Changes to an antibody Fv against a DUF924 protein

The target is a DUF924 domain-containing protein from Rhodospirillales.

Target sequence: MEKRWFAADPALDRELAERFGTELALAAQGQLDHWLEDRDDALALVIVLDQFPRNIFRGKYQAFAFDSKALALSEAAILRGHDQGLSPIRRRFLYLPFMHSESLPDQKHCVRLFEAAGDDPDGLDYARRHLQVIQRFDRFPQRNEALERENTPEEEEFLRTAERW

Starting Fv, with the heavy and light chains each numbered sequentially: VH: EVQLVESGGGLVQPGGSLRLSCAASGFTFSNYRMHWVRQAPGKGLEWVASINTKSGATSYADSVKGRFTISADTSKNTAYLQMNSLRAEDTAVYYCARGPLDIDFLILYFEYWGQGTLVTVSS VL: DIQMTQSPSSLSASVGDRVTITCRASQSIVFLLAWYQQKPGKAPKLLIYSASTLQSGVPSRFSGSRSGTDFTLTISSLQPEDFATYYCQQDFDYPFTFGQGTKVEIK

Predicted complex (target, then binder):
């Protein structure tokens, strides 16, 4: 699972470069990791890895292909103190990789980050809602079609009534 | 069909108050953010305030913070802008707009706009 | 605050011309930029969001692109109904700021 999004895929690399220039392709290849040294560059790198694939590959598994790398860089940026002094929305973007994780510890960490910040009630509300989904299903049922995962009956009922995310 | 209809504009003296309304139809109101954007005569666009209709979270431009209050009543599908301590520079057409409420894909643009209501602040 | 600088402030063009309007952000806004069209006496209308995605119902002659902090709106073949003022707007962070506008005039 972890190795899937690191696997070489020349067609994917060309598509990334064509749609978003060189930033996503370079980030995916690790060539922008030095951006982690500066607060604003680190945030941009996390957004490129977390948000660009979701915009490019909506409804496809590639939308999630770089989530583990985005999370690792978010963790490293927070250890460096790069979340300090960001506006609530910018800080929300930095924390999104935790919210996008199907790992319960990462989800709990996400809620703690928003609680400690204290000034983004919208972000905290969504962090708690994501945590509740992972507590219930151990995964995001919303991703099942894109990931070719079979819904459980409980997940089918959830998806009929779920809010759009 | 999405419709946004603003009302409540008019002439008011400096220091006065007005309450604008934005009646919404054609969509599930609590699934979207609502915004106010204004345009002074002959000038560009300026964001004023936003509300998450589900959580009630609000945000304001610095120029109106402490004087204006955005609110929403989901039972009436209506957003409001309470404007207090009005100044001459608040003279503008006030538009309400609908925006996305999708936290996983953080896109905060103004999808649909009402026709606007004119607020004139003058002695 | 993130400043959005549009250029040119106005331009004159003929029907059928290719028109290009640029918008520069004062800091990174990633791809979080929208373009609006406004005709006199009317509300703005969303054309493009996320730098390059056309809103439903917008003609394909409109396109958007990004290079770093520089964003471009292109009208590939100007039509009579396209004479209007165009605004860019960043939706990355509060306050959501607009460019000053670009007025596209006939001839």
């Amino acid at each position: 699972m972890e190795k899937r999004w690191f696997a070489a895929d020349p067609a994917l690399d060309r598509e990334l470069a064509e749609r978003f220039g060189t930033e996503l392709a370079l980030a995916a290849q690790g060539q922008l990791d030095h951006w982690l040294e500066d607060r604003d560059d680190a945030l941009a790198l996390v957004i490129v890895l977390d948000q660009f694939p979701r915009n490019i590959f909506r409804g496809k598994y590639q939308a999630f292909a770089f989530d583990s790398k985005a999370l690792a860089l978010s963790e490293a940026a927070i250890l460096r103190g790069h979340d300090q002094g960001l506006s609530p929305i910018r800080r929300r973007f930095l924390y999104l990789p935790f919210m996008h994780s199907e790992s319960l510890p990462d989800q709990k960490h996400c809620v703690r980050l928003f609680e400690a910040a204290g000034d983004d009630p919208d972000g905290l509300d969504y962090a708690r809602r994501h945590l509740q989904v992972i507590q219930r299903f151990d995964r995001f049922p919303q991703r099942n079609e894109a990931l070719e995962r079979e819904n459980t009956p409980e997940e089918e009922e959830f998806l009929r009534t779920a809010e759009r995310w | 069909e999405v419709q946004l209809v603003e009302s409540g504009g008019g002439l008011v003296q400096p220091g006065g108050s007005l309450r604008l309304s934005c009646a919404a139809s054609g969509f599930t109101f609590s699934n979207y953010r609502m915004h106010w954007v204004r345009q002074a005569p002959g000038k560009g666009l300026e964001w004023v305030a936003s509300i998450n209709t589900k959580s009630g979270a609000t945000s304001y431009a610095d120029s109106v913070k402490g004087r204006f209050t955005i609110s929403a009543d989901t039972s009436k599908n209506t957003a409001y802008l309470q404007m207090n301590s009005l100044r001459a520079e608040d003279t503008a057409v006030y538009y309400c707009a609908r925006g996305p409420l999708d936290i996983d894909f953080l896109i905060l643009y103004f999808e649909y706009w009402g026709q606007g209501t004119l607020v004139t602040v003058s002695s | 605050d993130i400043q959005m600088t549009q250029s040119p402030s106005s331009l004159s063009a003929s029907v059928g011309d290719r028109v290009t309007i640029t918008c520069r952000a004062s800091q990174s806004i990633v791809f979080l930029l929208a373009w609006y069209q406004q005709k006199p006496g009317k509300a703005p209308k969303l054309l493009i969001y996320s730098a390059s995605t056309l809103q439903s119902g917008v003609p394909s002659r409109f396109s958007g692109s990004r290079s770093g902090t520089d964003f471009t709106l292109t009208i590939s073949s100007l039509q009579p109904e396209d004479f209007a003022t165009y605004y860019c707007q960043q939706d990355f962070d509060y306050p959501f700021t607009f460019g000053q506008g670009t007025k596209v005039e006939i001839k």

All structures and effects on binding described here are computed predictions, not measurements.

1. Predicted binding to the target, given light D93L, drops sharply. In the starting design this CDR-L3 aspartate hydrogen-bonds to target S87 and lies against target R90, with which it forms a salt bridge. Leucine can make neither polar interaction, which probably accounts for the loss, although the variant cannot be placed reliably enough to read its contacts. The aspartate stays.

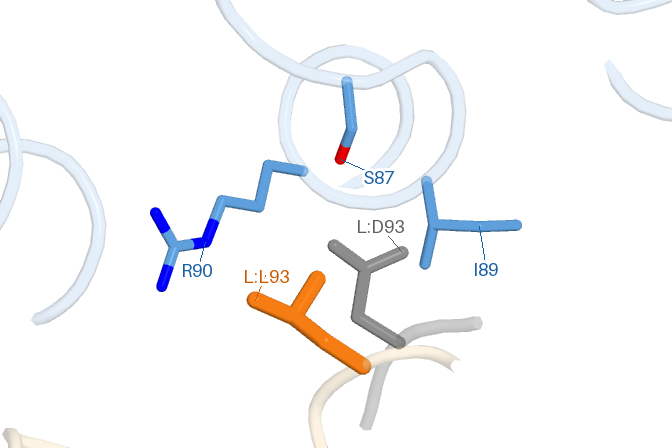
Light D93L beside target S87, I89 and R90, with the old side chain in gray, the new one in orange and target residues in blue. The close-ups each come from a single predicted structure, whose polar contacts are dashed; the text goes by what most predictions agree on, which may be fewer bonds.

2. The light V30I variant is predicted to bind the target worse than the starting design. Valine and isoleucine at this CDR-L1 position both rest against target I47 and F52, so the contacts do not explain the difference. The extra methylene may simply fit less comfortably, and valine is kept.

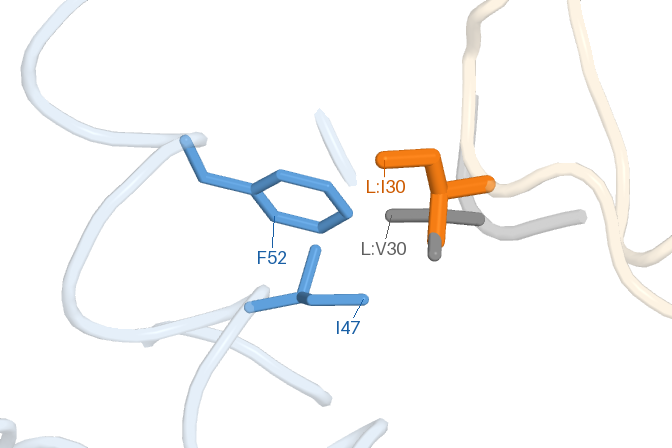
Light V30I next to target I47 and F52.

3. With heavy I103Y in place, modelled binding is much stronger than for the starting design. The CDR-H3 isoleucine touches target R92 and Y126, whereas tyrosine leaves R92 and lies against target Y126, R129 and W165. An aromatic ring plausibly suits this patch of rings and a flat guanidinium group. Heavy K54 also loses contact with target R129, which may ease a repulsion between like charges. This becomes the best design so far.

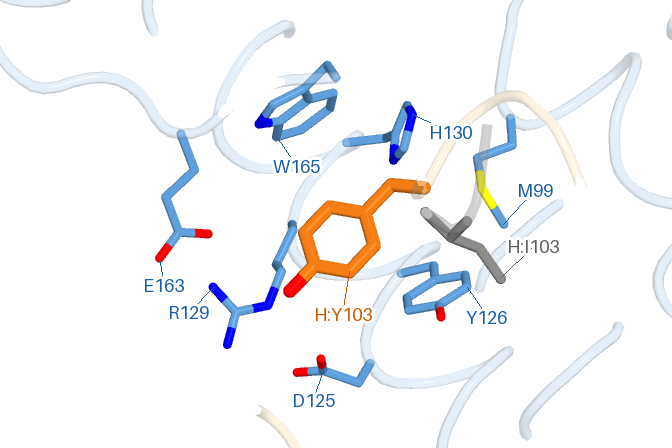
Heavy I103Y among target Y126, R129, H130 and W165.

4. As a variant of the best design so far, heavy L106F is expected to be about as effective a binder. Phenylalanine keeps the CDR-H3 leucine's contacts with target R92, F93 and L96 and adds target Y126, but the backbone hydrogen bond to target Q51 goes. Heavy D104 loses its hydrogen bond to target H130, and the CDR-H2 contacts rearrange. Gains and losses seem to cancel, and leucine stays.

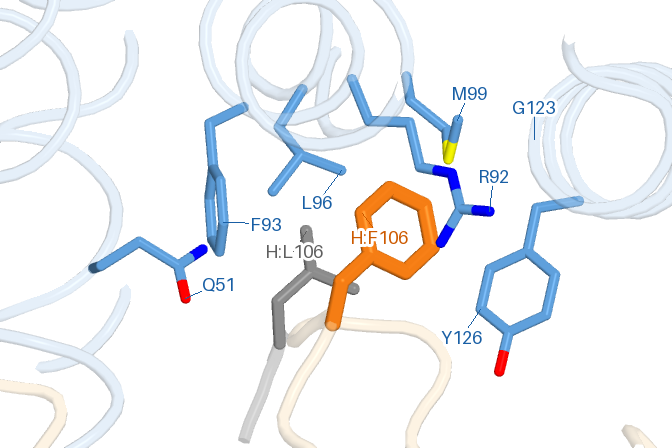
Heavy L106F with target Q51, R92, F93, L96 and Y126.

5. In the heavy D102L variant, predicted recognition of the target roughly equals that of the best design so far. This CDR-H3 residue trades a salt bridge with target R164 for nonpolar contact with the same arginine, while heavy A57 and Y103 pick up target D122 and H130, respectively. The new packing may compensate, or the salt bridge may be worth little. The change is not carried forward.

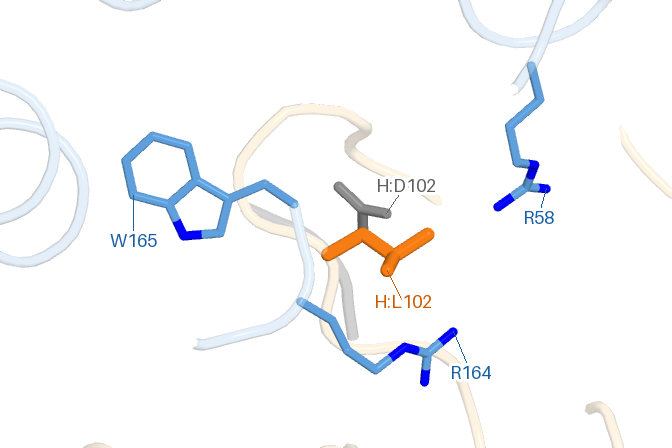
Heavy D102L near target R58, R164 and W165.

6. The computed verdict on heavy Y109E is essentially unchanged binding. Neither tyrosine nor glutamate makes a lasting contact with the target from this part of CDR-H3, which is presumably why such different side chains are tolerated. Heavy F105 loses touch with target R54 at no evident cost. The design keeps its tyrosine.

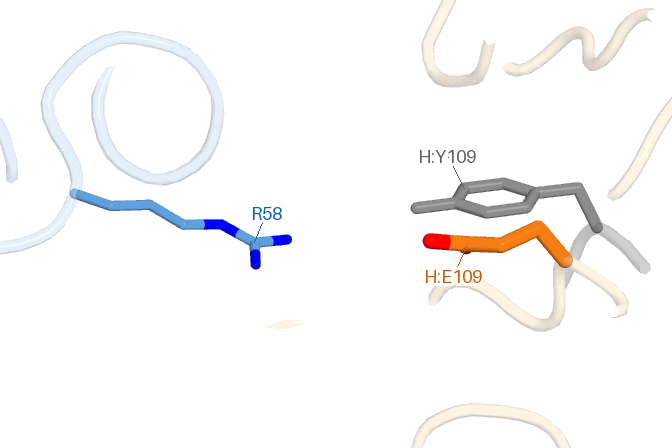
Heavy Y109E shown with target R58.

7. Given heavy Y103N, predicted binding falls below that of the best design so far. Asparagine still meets target Y126 and W165, but touches target H130 instead of R129, and heavy K54 again sits near the like charge of that arginine. Heavy D102 gains a salt bridge to target R58 and heavy L106 reaches target Y126, yet these do not make up the difference. A small amide probably cannot cover this patch as the ring does, so tyrosine stays.

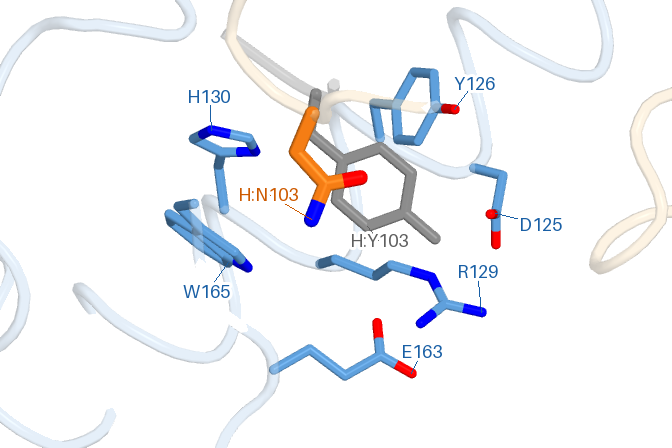
Heavy Y103N among target Y126, R129, H130 and W165.

8. The heavy F105Q variant is predicted to bind the target better. Phenylalanine at this CDR-H3 position lies against target Q51, R54 and N55, a polar setting for a hydrophobic ring. Glutamine stays against target R54 and hydrogen-bonds to target R58, while heavy A57 comes into contact with target D122. A side chain that can accept a hydrogen bond seems the better match for these arginines. The best design so far is now heavy I103Y+F105Q.

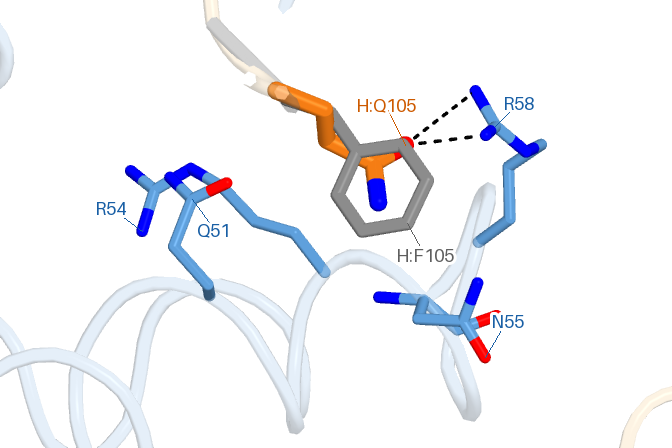
Heavy F105Q beside target Q51, R54, N55 and R58.

9. With heavy K54R in place, modelled binding is about the same as for the best design so far. Both CDR-H2 side chains form a salt bridge with target E163. Arginine gives up the contact with target R129, leans on the glutamate and hydrogen-bonds to the backbone of target R164, and heavy N52 gains a hydrogen bond to target Y126. The shared positive charge may matter more than these details. Lysine is retained.

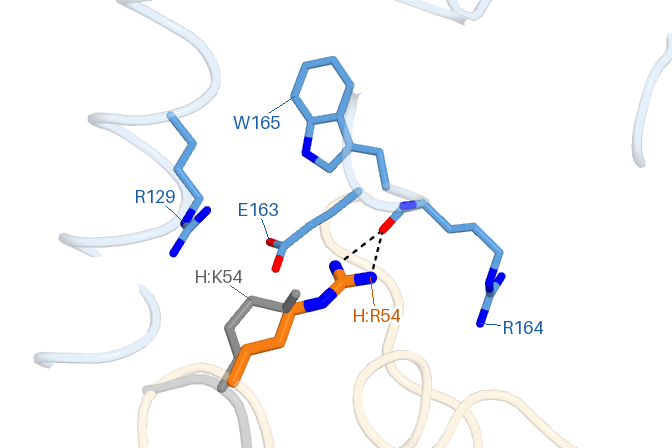
Heavy K54R with target R129, E163, R164 and W165.

10. As a variant of the best design so far, heavy L101I is expected to be a far weaker binder. Leucine sits against target Y126, whereas isoleucine only grazes target Y126 and R164. Heavy Y103 and light V30 gain contacts, but heavy A57 leaves target D122 and light F31 leaves target I47. Branching next to the backbone may spoil the fit against the target tyrosine and shift how CDR-H3 is seated. Leucine stays.

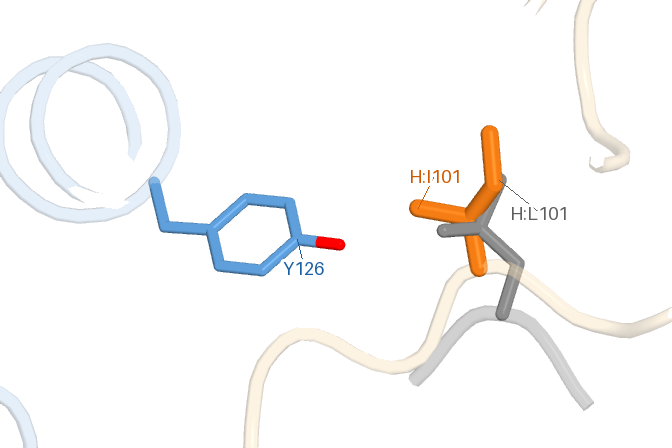
Heavy L101I next to target Y126.

11. In the heavy L101F variant, predicted recognition of the target is much poorer than in the best design so far. Phenylalanine meets target W165 instead of Y126. Heavy Y103 loses target Y126 and R129 while gaining H130, heavy D104 gains target R54, and heavy L106 loses its backbone hydrogen bond to target Q51. Both replacements at heavy 101 are hydrophobic and both give up firm contact with target Y126, which suggests that leucine's particular shape is what counts. It is kept again.

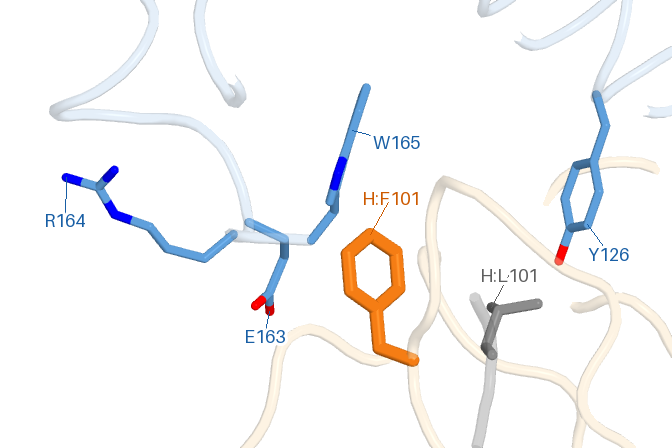
Heavy L101F among target Y126, E163, R164 and W165.

12. The computed verdict on light Y94V is about the same binding. Valine touches target I89 just as the CDR-L3 tyrosine does, so a small hydrophobic side chain appears to be enough. Heavy Y32, S55 and D102 make new contacts with target R164, D125 and Y126, respectively, without a net benefit. The change is not adopted.

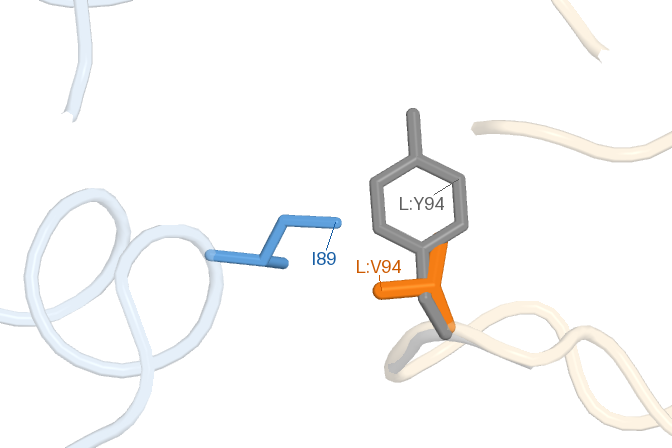
Light Y94V beside target I89.

13. Predicted binding, given light S50T, stays level. Threonine preserves the hydroxyl at this CDR-L2 position and the hydrogen bond to target N55. It also presses against that asparagine, but the added contact seems to bring little, and serine remains.

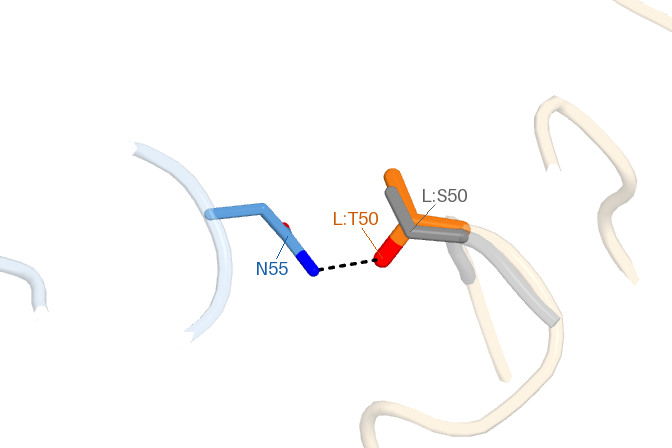
Light S50T next to target N55.

14. The light V30I variant, now built on heavy I103Y+F105Q, is predicted to bind worse than the best design so far. Here valine touches target A44 and I47, while isoleucine touches target I47 and F52. Light F31 trades target I47 for N55, and light T53 loses its hydrogen bond to that asparagine, though heavy L106 gains target L96. A loss in both backgrounds suggests there is little room for a longer side chain against this helical surface. Valine stays.

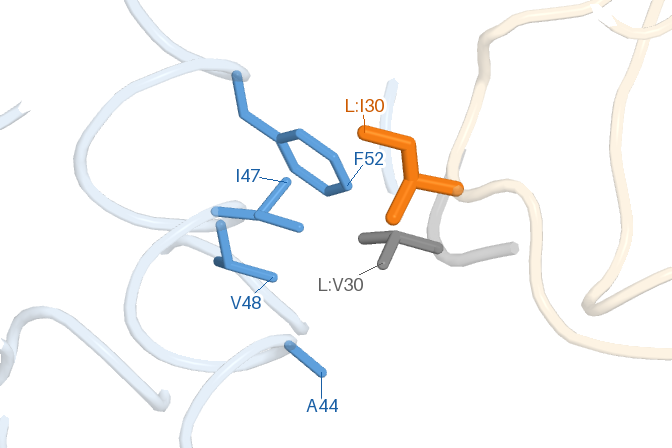
Light V30I with target A44, I47, V48 and F52.

15. With light D93Y in place, modelled binding is far weaker than for the best design so far. The change removes the carboxylate that pairs with target R90 and hydrogen-bonds to target S87, and no dependable bound arrangement emerges for the variant. Since leucine and tyrosine fare similarly badly here, loss of the acidic group is the likeliest common cause. The aspartate is retained.

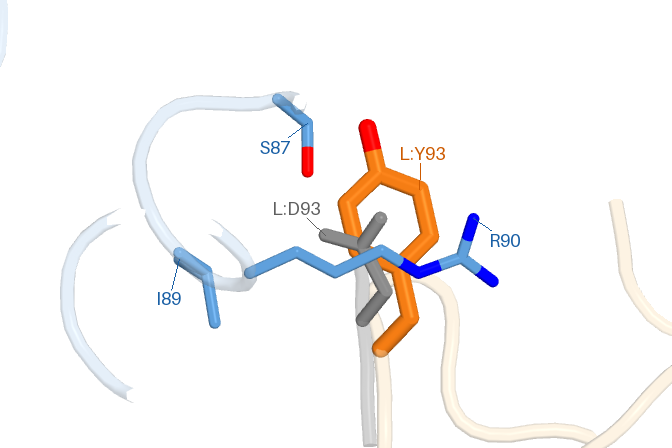
Light D93Y beside target S87, I89 and R90.

The best design overall is heavy I103Y+F105Q with the light chain unchanged. It is predicted to bind far better than the starting design, and its interface is modelled with confidence.

Final sequence: VH: EVQLVESGGGLVQPGGSLRLSCAASGFTFSNYRMHWVRQAPGKGLEWVASINTKSGATSYADSVKGRFTISADTSKNTAYLQMNSLRAEDTAVYYCARGPLDYDQLILYFEYWGQGTLVTVSS VL: DIQMTQSPSSLSASVGDRVTITCRASQSIVFLLAWYQQKPGKAPKLLIYSASTLQSGVPSRFSGSRSGTDFTLTISSLQPEDFATYYCQQDFDYPFTFGQGTKVEIK

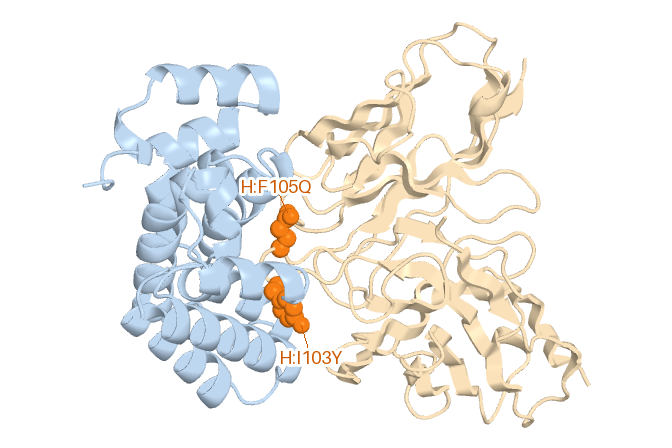
The whole final complex, with the target in pale blue, the Fv in pale orange and the side chains of heavy I103Y+F105Q as orange spheres.

For this target, the predictions favor a CDR-H3 that matches two different surfaces: tyrosine at heavy 103 against target Y126, R129 and W165, and a polar glutamine at heavy 105 beside target R54 and R58. They also favor keeping leucine at heavy 101 against target Y126, aspartate at light 93 for target S87 and R90, and a compact valine at light 30 by target I47.

The modelled interface also rests on positions that no variant tests. Light F31, L32 and F92 cover the hydrophobic surface around target I47, F52 and F93, heavy D104 hydrogen-bonds to target H100 and H130, and heavy R33 and light R66 pair with target D122 and E23, respectively. There is some latitude at heavy 54, 102, 106 and 109 and at light 50 and 94, though each is probed with only one replacement. The predictions argue against isoleucine or asparagine at heavy 103, phenylalanine at heavy 105 and isoleucine at light 30, and strongly against reshaping the leucine at heavy 101 or putting a bulky uncharged residue at light 93.